The target is an Fe-S metabolism associated domain-containing protein from Pseudidiomarina.

Target sequence: MVYGKLNESDLLALQTAAQAQPQRLKFVIAQAANLPAFADALRVPANEVHGCEAQVWLVCSWQQKQMQLQLDSASRVVKGLLALIYQALHGATPAQVNAFDLDALLAALGLQDMVSVSRRNGLRAVVAAIQAQAMTS

Starting antibody Fv, numbered sequentially along each chain: VH: QVQLVQSGAEVKKPGASVKVSCKASGYNFKYNFMHWVRQAPGQGLEWMGYIFPFDGFTEYNQKFKDRVTMTRDTSTSTVYMELSSLRSEDTAVYYCARLSSGPNENDYWGQGTLVTVSS VL: DVVMTQSPLSLPVTLGQPASISCRSSQSLVDVDGEIFLHWFQQRPGQSPRRLIYKLSERSSGVPDRFSGSGSGTDFTLKISRVEAEDVGVYYCSQFLELPYTFGGGTKVEIK

Co-folded model of the target and the binder:
């Protein structure tokens, strides 16, 4: 079971918050507040993730051997899902990034059936891009 | 200058298999889904499935799930589609395509590969 | 599977005149964000297909503004405001919301 830097307590808190929302969509949109502001200057073609149905911007770097993520999307639902990836991987070690399983996280939060195939494929491309950065370390 | 170059036409007998290749260039091969779409003579388009080259993740049209296999070789930027237990109704042009996934990207399609199944 | 039904199957048109192609889906193509995962493809004679319209109404790069898409959850229209000779070909609607992805049967546009 691989949830990046989310420990058992962190995962339980997210599960509880998701279960408190009868419409899972509201839980996802609420997560967008956990995504830090994204600088307008970084919304450039070089930072776009290709393969996503919505516009997604990604900036990865390393600080003290921990992943530093900046993420944004024009779609509210995608932004909420990116916030979940951010909570799992921002500050994560290379080993945690490489072992991260997006499908497992979505299943653990009861989101697997509510996210369309196109959006899951876009998030797969985002996670792949993040994991590629960890493989070069 | 994105290019998708497919292998040449094939003639097969019923019950055989065919493996069509699609070599990609001019874009980031690993992080873009590659689709396979076929078109029987005088007919419309039929989606067969896709592969994500980074990890080899696939989804197939259930119509083909026991007969189709999609693979990739990241070192040559090439995807493969293999269709087994061929029937005459599998006679078609087979396209690989990198379909647009955002408002600022175009589709890119291979030139198509004619597969003829006849006894 | 989501069934995509196009009409007409054949559409003879006069150069410079408008053309309209209808598409209907067997279920709603609206996702949870309110986006509509309906696309239009064009296949010119002897060529591979290409996407003209992305998510209902967004033209792909290089597609002339004489092409427009519109519709609602299950009923969709592609319009060509002034048909040109290069517009000859077969047009397909498609849905990319649910697997398997499916296409309409096509509408053949010809100059009469």
């Amino acid at each position: 079971m691989v949830y990046g830097k989310l420990n058992e307590s962190d995962l339980l808190a997210l599960q509880t918050a998701a279960q408190a929302q009868p419409q899972r969509l509201k839980f996802v949109i609420a997560q967008a507040a956990n995504l830090p502001a994204f600088a307008d200057a970084l919304r450039v073609p070089a930072n776009e993730v290709h393969g996503c149905e919505a516009q997604v911007w990604l900036v990865c770097s390393w600080q003290q051997k921990q992943m530093q993520l900046q993420l944004d999307s024009a779609s509210r639902v995608v932004k909420g899902l990116l916030a979940l990836i951010y909570q799992a991987l921002h500050g994560a070690t290379p080993a945690q990034v490489n072992a991260f399983d997006l499908d497992a996280l979505l299943a653990a939060l009861g989101l697997q059936d509510m996210v369309s195939v196109s959006r899951r494929n876009g998030l797969r491309a985002v996670v792949a891009a993040i994991q590629a950065q960890a493989m070069t370390s | 200058q994105v290019q998708l170059v497919q292998s040449g036409a094939e003639v097969k007998k019923p019950g055989a298999s065919v493996k069509v290749s699609c070599k990609a260039s001019g874009y980031n091969f690993k992080y873009n889904f590659m689709h396979w779409v076929r078109q029987a003579p005088g007919q419309g388009l039929e989606w067969m499935g896709y592969i994500f080259p980074f990890d080899g993740f696939t989804e197939y049209n259930q119509k083909f799930k026991d007969r189709v296999t999609m693979t990739r070789d990241t070192s040559t930027s090439t995807v493969y589609m293999e269709l087994s237990s061929l029937r005459s109704e599998d006679t078609a042009v087979y396209y690989c395509a990198r379909l647009s996934s955002g408002p600022n990207e175009n589709d890119y399609w291979g030139q198509g590969t004619l597969v003829t199944v006849s006894s | 599977d989501v069934v995509m039904t196009q009409s007409p199957l054949s559409l003879p048109v006069t150069l410079g005149q408008p053309a309209s192609i209808s598409c209907r889906s067997s279920q709603s193509l609206v996702d949870v964000d309110g986006e509509i995962f309906l696309h239009w493809f064009q296949q010119r004679p002897g060529q591979s297909p290409r996407r003209l319209i992305y998510k209902l109404s967004e033209r792909s790069s290089g597609v002339p503004d004489r092409f427009s898409g519109s519709g609602s959850g299950t009923d969709f229209t592609l319009k060509i405001s002034r048909v040109e000779a290069e517009d000859v070909g077969v047009y397909y609607c498609s849905q990319f919301l649910e697997l398997p992805y499916t296409f309409g049967g096509g509408t053949k546009v010809e100059i009469k």

All structures and outcomes here come from a model's predictions, and none has been measured.

What happens to the starting design with heavy F57W and light D33H?

Prediction: The mutant comes out far behind and is dropped. Heavy Phe57 originally lies against target Arg124, while light Asp33 touches target Val77 and forms a salt bridge with Arg119. The model cannot place the mutant reliably, so its contacts are unknown. Losing a negative charge beside arginine may matter, as may the bulkier tryptophan.

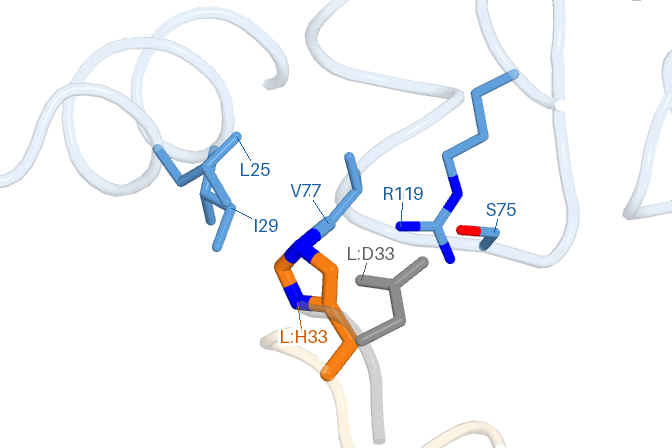
Light D33H near target Val77 and Arg119, with the old side chain gray, the new one orange and target residues blue. Throughout, dashed lines are the polar contacts of just the one model drawn; the description keeps to bonds found in a majority of the models.

How does the starting design respond to heavy Y31F with heavy S100T?

Prediction: The effect is positive, and this becomes the best design so far. In CDR-H1, heavy Tyr31 rests on target Ala128, whereas phenylalanine also covers Ala129 and Ala132. A ring without a hydroxyl plausibly suits this nonpolar helix face. Heavy Thr100 only grazes target Gly51, which heavy Ser101 releases. Neither replacement can be credited alone.

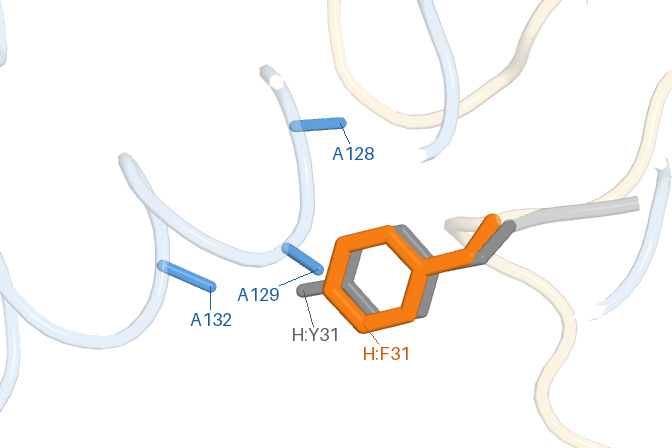
Heavy Y31F beside target Ala128, Ala129 and Ala132.

What if heavy F31Y restores the tyrosine, alongside heavy G102V?

Prediction: This pair comes out behind the best design so far. Heavy Tyr31 keeps target Ala128 and Ala132 but loses Ala129. In CDR-H3, heavy Gly102 merely brushes target Cys52, and valine adds only a faint touch on Glu48. Reduced coverage of the helix or a less flexible loop could be responsible.

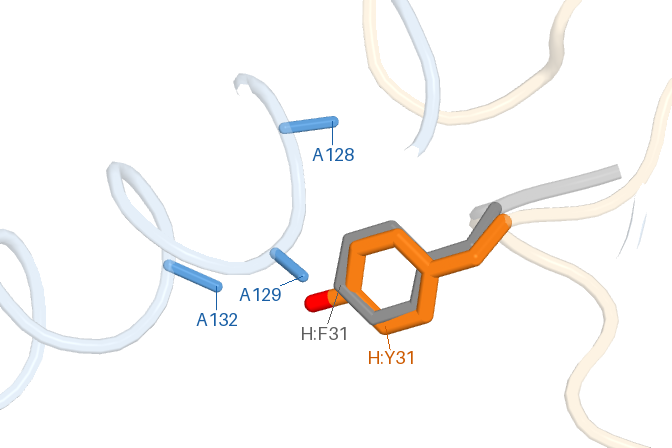
Heavy F31Y with target Ala128, Ala129 and Ala132.

What do light F96H and light L99F do in CDR-L3?

Prediction: Together they destabilize the complex. Light His96 retains phenylalanine's backbone hydrogen bond to target Ser118, and light Phe99 sits on target Val117 as leucine does. Some packing is even gained elsewhere, so the contacts leave this result unexplained.

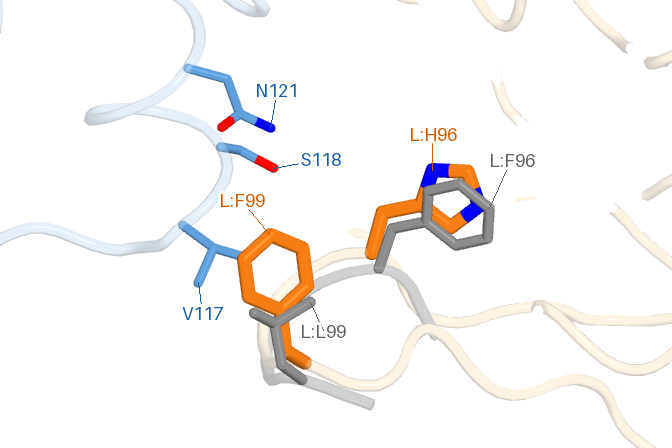
Light F96H and L99F near target Val117, Ser118 and Asn121.

How does heavy F31P fare when paired with heavy G102V?

Prediction: The effect is strongly negative. Heavy Pro31 gives up the target's alanine patch at 128, 129 and 132 and scarcely reaches His50 and Ala125. Heavy Val102 again only skims the target loop around Cys52. The same valine does less damage when paired with tyrosine, which implicates proline, probably because it lacks an aromatic ring's reach and restricts the backbone.

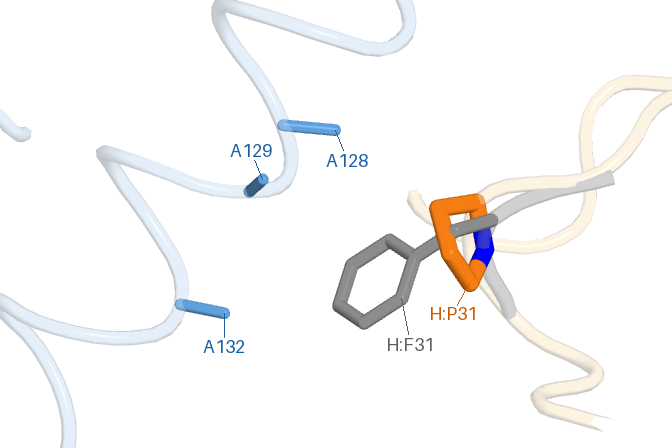
Heavy F31P opposite target Ala128, Ala129 and Ala132.

What follows from heavy N32F and heavy N104R?

Prediction: The mutant comes out ahead, and both replacements are carried forward. Heavy Asn32 hardly meets target His50 and Gly51, but phenylalanine packs against both. Heavy Asn104 has no lasting partner, while the longer, positive arginine forms a salt bridge with target Glu48. Either gain could outweigh the packing that heavy Glu105 loses on target His50.

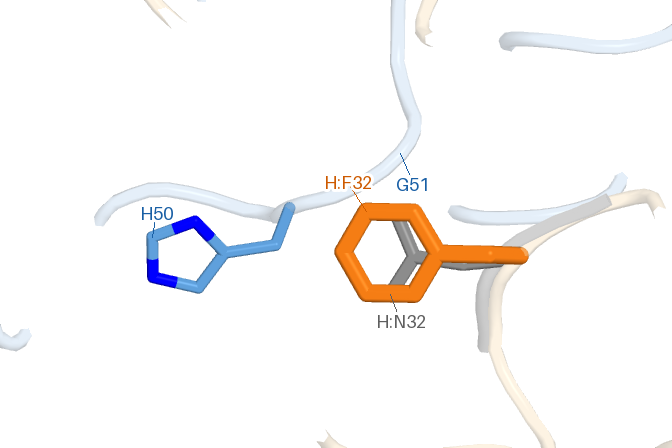
Heavy N32F next to target His50 and Gly51.

Where do heavy G102S and light D33E take this design?

Prediction: They stabilize the complex and join the best design so far. Heavy Gly102 only grazes target Glu53, whereas serine nestles against Gly51 and hydrogen-bonds to the Cys52 backbone. Light Glu33 preserves aspartate's contact with target Val77 and its salt bridge to Arg119, though light Glu35 loses its own bridge there. Heavy Arg104 gains hydrogen bonds to the backbone of target Cys52 and Glu53, so a closer fit to that loop may explain the advance.

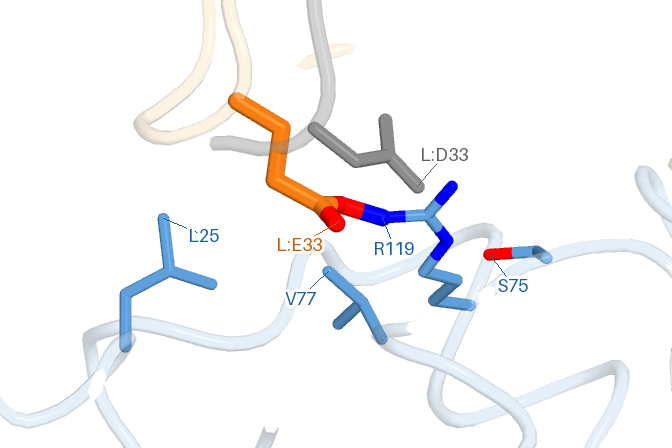
Light D33E among target Ser75, Val77 and Arg119.

What is the effect of heavy S102Y with light L97I?

Prediction: The combination is harmful. Heavy Tyr102 spreads along target Cys52 through Gln55 and hydrogen-bonds to Glu48, but serine's bond to the Cys52 backbone disappears. Heavy Ser101 and Arg104 also lose hydrogen bonds. Light residue 97 stays at the fringe of target Ser116 and Val117. The large ring may unsettle its neighbors despite making more contact itself.

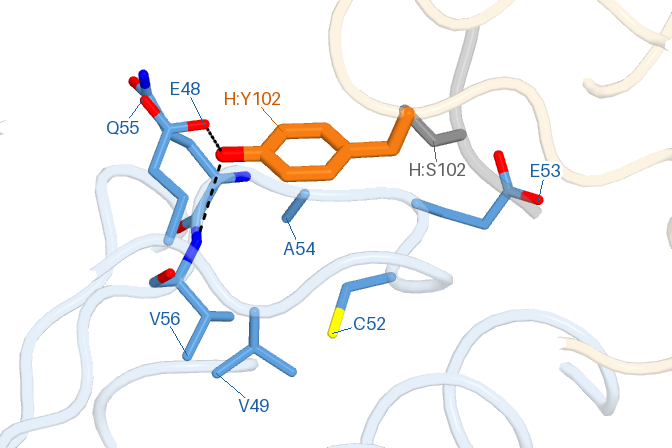
Heavy S102Y along target Glu48 and Cys52 through Gln55.

Suppose leucine enters both chains, as heavy F33L and light E33L?

Prediction: The complex is greatly destabilized. Heavy Leu33 still meets target Asn121, as phenylalanine does. Light Leu33 lies against target Val77 and Arg119 but cannot reproduce glutamate's salt bridge. Light Glu35 regains its bridge to that arginine, while heavy Asp55 loses the one to target Arg124. Together with the earlier histidine mutant, this suggests that light position 33 needs an acid, although neither replacement is tested alone.

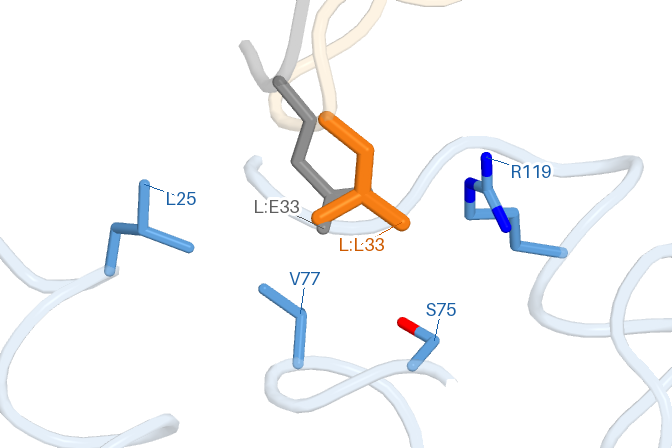
Light E33L facing target Val77 and Arg119.

What comes of adding hydroxyls through heavy F57Y and light F37Y?

Prediction: The pair is harmless but offers no clear gain, so it is not kept. Heavy residue 57 rests on target Arg124 with either ring. Light Tyr37 keeps phenylalanine's packing on target Glu53 and Ser118 and adds hydrogen bonds to Glu53 and Ser116. Such bonds may do little more than replace those the groups would make with water.

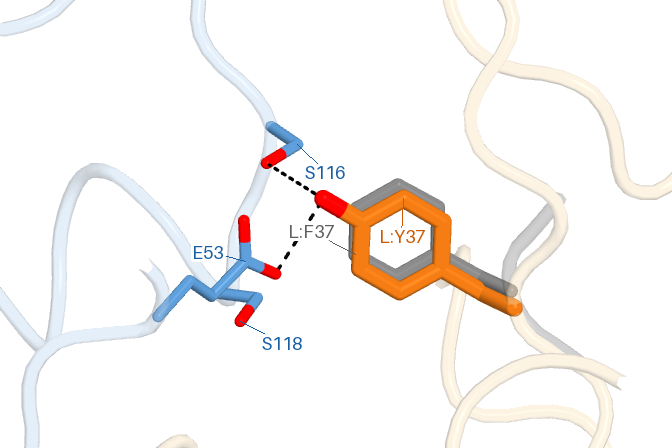
Light F37Y with target Glu53, Ser116 and Ser118.

How does CDR-H2 respond to heavy Y50M and heavy F54I?

Prediction: This mutant falls far behind. Heavy Tyr50 hydrogen-bonds to target Asn121, while methionine has no hydroxyl and only brushes Asn121 and Val117. Heavy Phe54 spans target Ala128, Gln131 and Ala132, but isoleucine reaches just Ala128. Both changes plausibly loosen the hold on this helix.

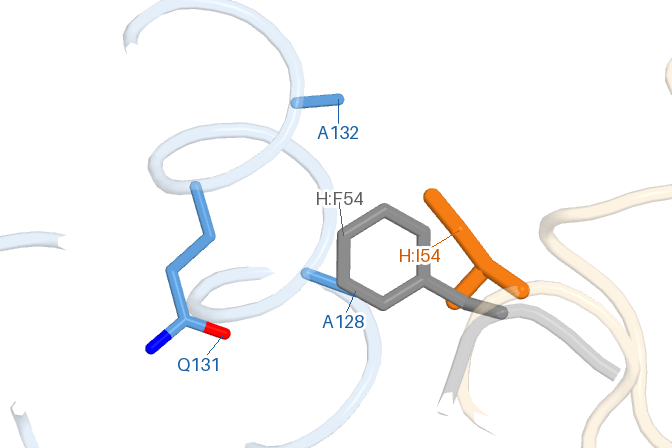
Heavy F54I near target Ala128, Gln131 and Ala132.

What about heavy T100Y and heavy S101F, side by side in CDR-H3?

Prediction: They are helpful, giving a new best design so far. Heavy Thr100 scarcely reaches target Gly51, whereas tyrosine packs against Gly51 and Glu53. Heavy Phe101 trades serine's hydrogen bonds with target Ser118 for packing on Glu53 and a backbone hydrogen bond to it. Heavy Ser102 shifts from target Gly51 to Glu53, and heavy Arg104 loses its Glu48 salt bridge. Broad aromatic cover of the target loop seems to repay those losses.

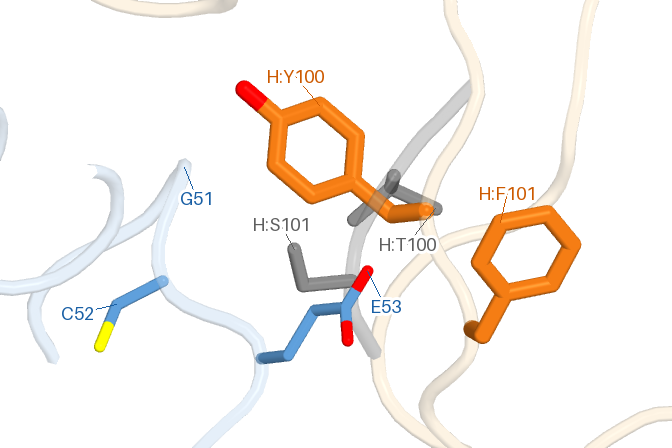
Heavy T100Y and S101F by target Gly51, Cys52 and Glu53, with the old binder laid onto the new pose.

What happens when heavy F32D and heavy Y100R bring charges to this region?

Prediction: They prove very harmful. Heavy Asp32 abandons phenylalanine's packing on target His50 and Gly51. Heavy Arg100 touches those residues but loses tyrosine's contact with target Glu53, and heavy Phe101 and Ser102 let go of Glu53 too. Heavy Arg104 recovers its salt bridge to target Glu48, yet the loop appears to reward fitted rings more than added charge.

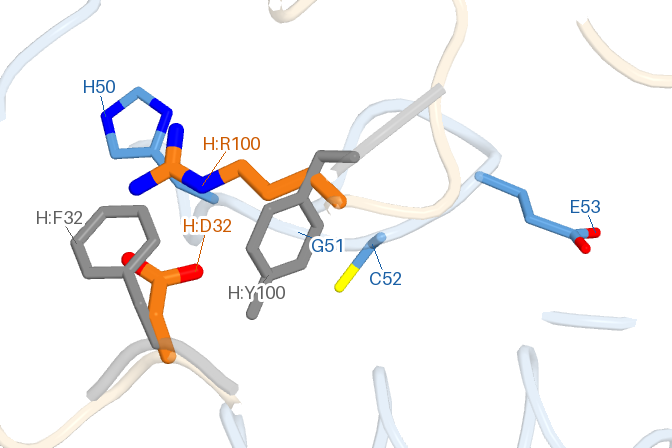
Heavy F32D and Y100R around target His50 through Glu53.

How do heavy Y50L and heavy F52Y compare with the best design so far?

Prediction: Their effect is negative. Heavy Leu50, like methionine before it, loses tyrosine's hydrogen bond to target Asn121. Heavy Tyr52 covers target Arg124, Ala125 and Ala128 just as phenylalanine does. The missing bond is the likelier cause, though light Lys55 also loses a salt bridge to target Glu53.

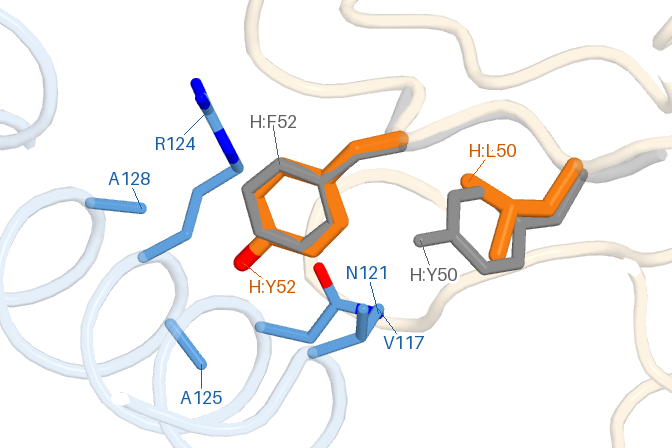
Heavy Y50L and F52Y against target Asn121, Arg124, Ala125 and Ala128.

What changes with light K55R and light L97F?

Prediction: The mutant is about level with the best design so far and is set aside. In CDR-L2, light Lys55 pairs with target Glu53, while arginine finds no stable partner despite its like charge. Light residue 97 only grazes target Val117 before and after. This salt bridge therefore looks dispensable.

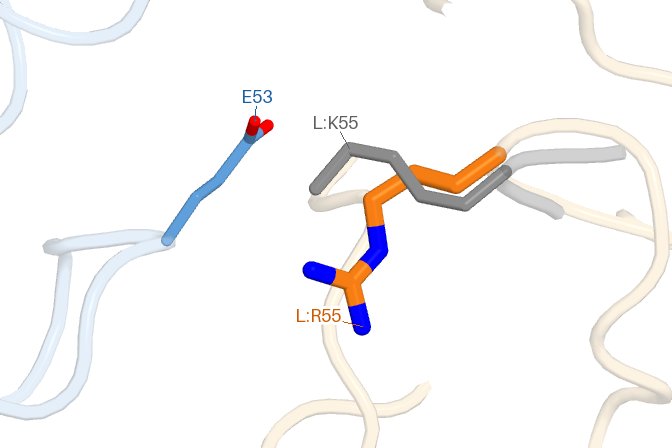
Light K55R beside target Glu53.

And how does the design take heavy F54W with heavy R104G?

Prediction: It comes out behind, so neither replacement is kept. Heavy Trp54 retains phenylalanine's packing on target Ala128, Gln131, Ala132 and Met135 and adds a hydrogen bond to Gln131. Heavy Gly104 forfeits arginine's hydrogen bond to the target Glu53 backbone and its packing on Gln55. That loss probably outweighs anything tryptophan offers.

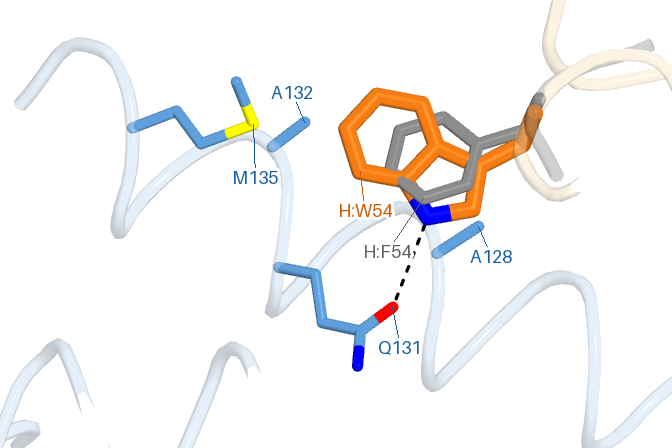
Heavy F54W over target Ala128, Gln131, Ala132 and Met135.

The best design overall carries heavy Y31F, N32F, S100Y, S101F, G102S and N104R, plus light D33E. It comes out far ahead of the start in the prediction, with a confidently modelled interface.

Final sequence: VH: QVQLVQSGAEVKKPGASVKVSCKASGYNFKFFFMHWVRQAPGQGLEWMGYIFPFDGFTEYNQKFKDRVTMTRDTSTSTVYMELSSLRSEDTAVYYCARLYFSPRENDYWGQGTLVTVSS VL: DVVMTQSPLSLPVTLGQPASISCRSSQSLVDVEGEIFLHWFQQRPGQSPRRLIYKLSERSSGVPDRFSGSGSGTDFTLKISRVEAEDVGVYYCSQFLELPYTFGGGTKVEIK

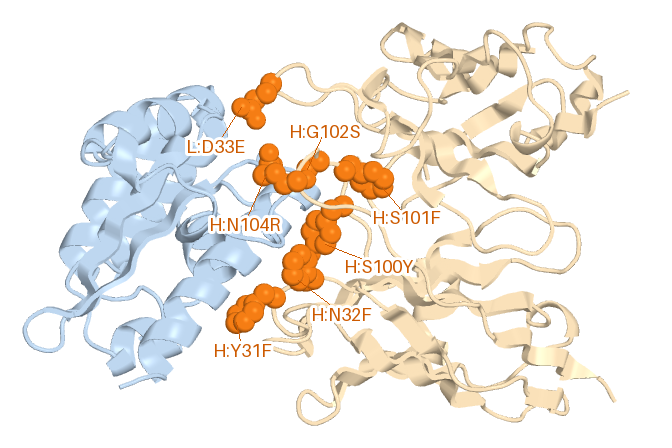
The final complex, with the target pale blue, the binder pale orange and side chains that differ from the start as orange spheres.

What, then, does this target want from a binder? Along its helix from Asn121 to Met135, the predictions favor aromatic rings at heavy 31, 33, 52, 54 and 57, with heavy Tyr50 hydrogen-bonding to target Asn121 and heavy Asp55 pairing with target Arg124. Against the target loop from His50 to Gln55, they favor rings at heavy 32, 100 and 101, a small serine at heavy 102 and arginine at heavy 104. At target Arg119 they favor acids, supplied by light Asp31 and Glu33.

They disfavor proline at heavy 31, charges replacing the rings at heavy 32 and 100, valine or tyrosine at heavy 102, glycine at heavy 104, aliphatic side chains at heavy 50 and 54, and loss of the acid at light 33. Because the replacements come in pairs, most of these single-position preferences remain inferences.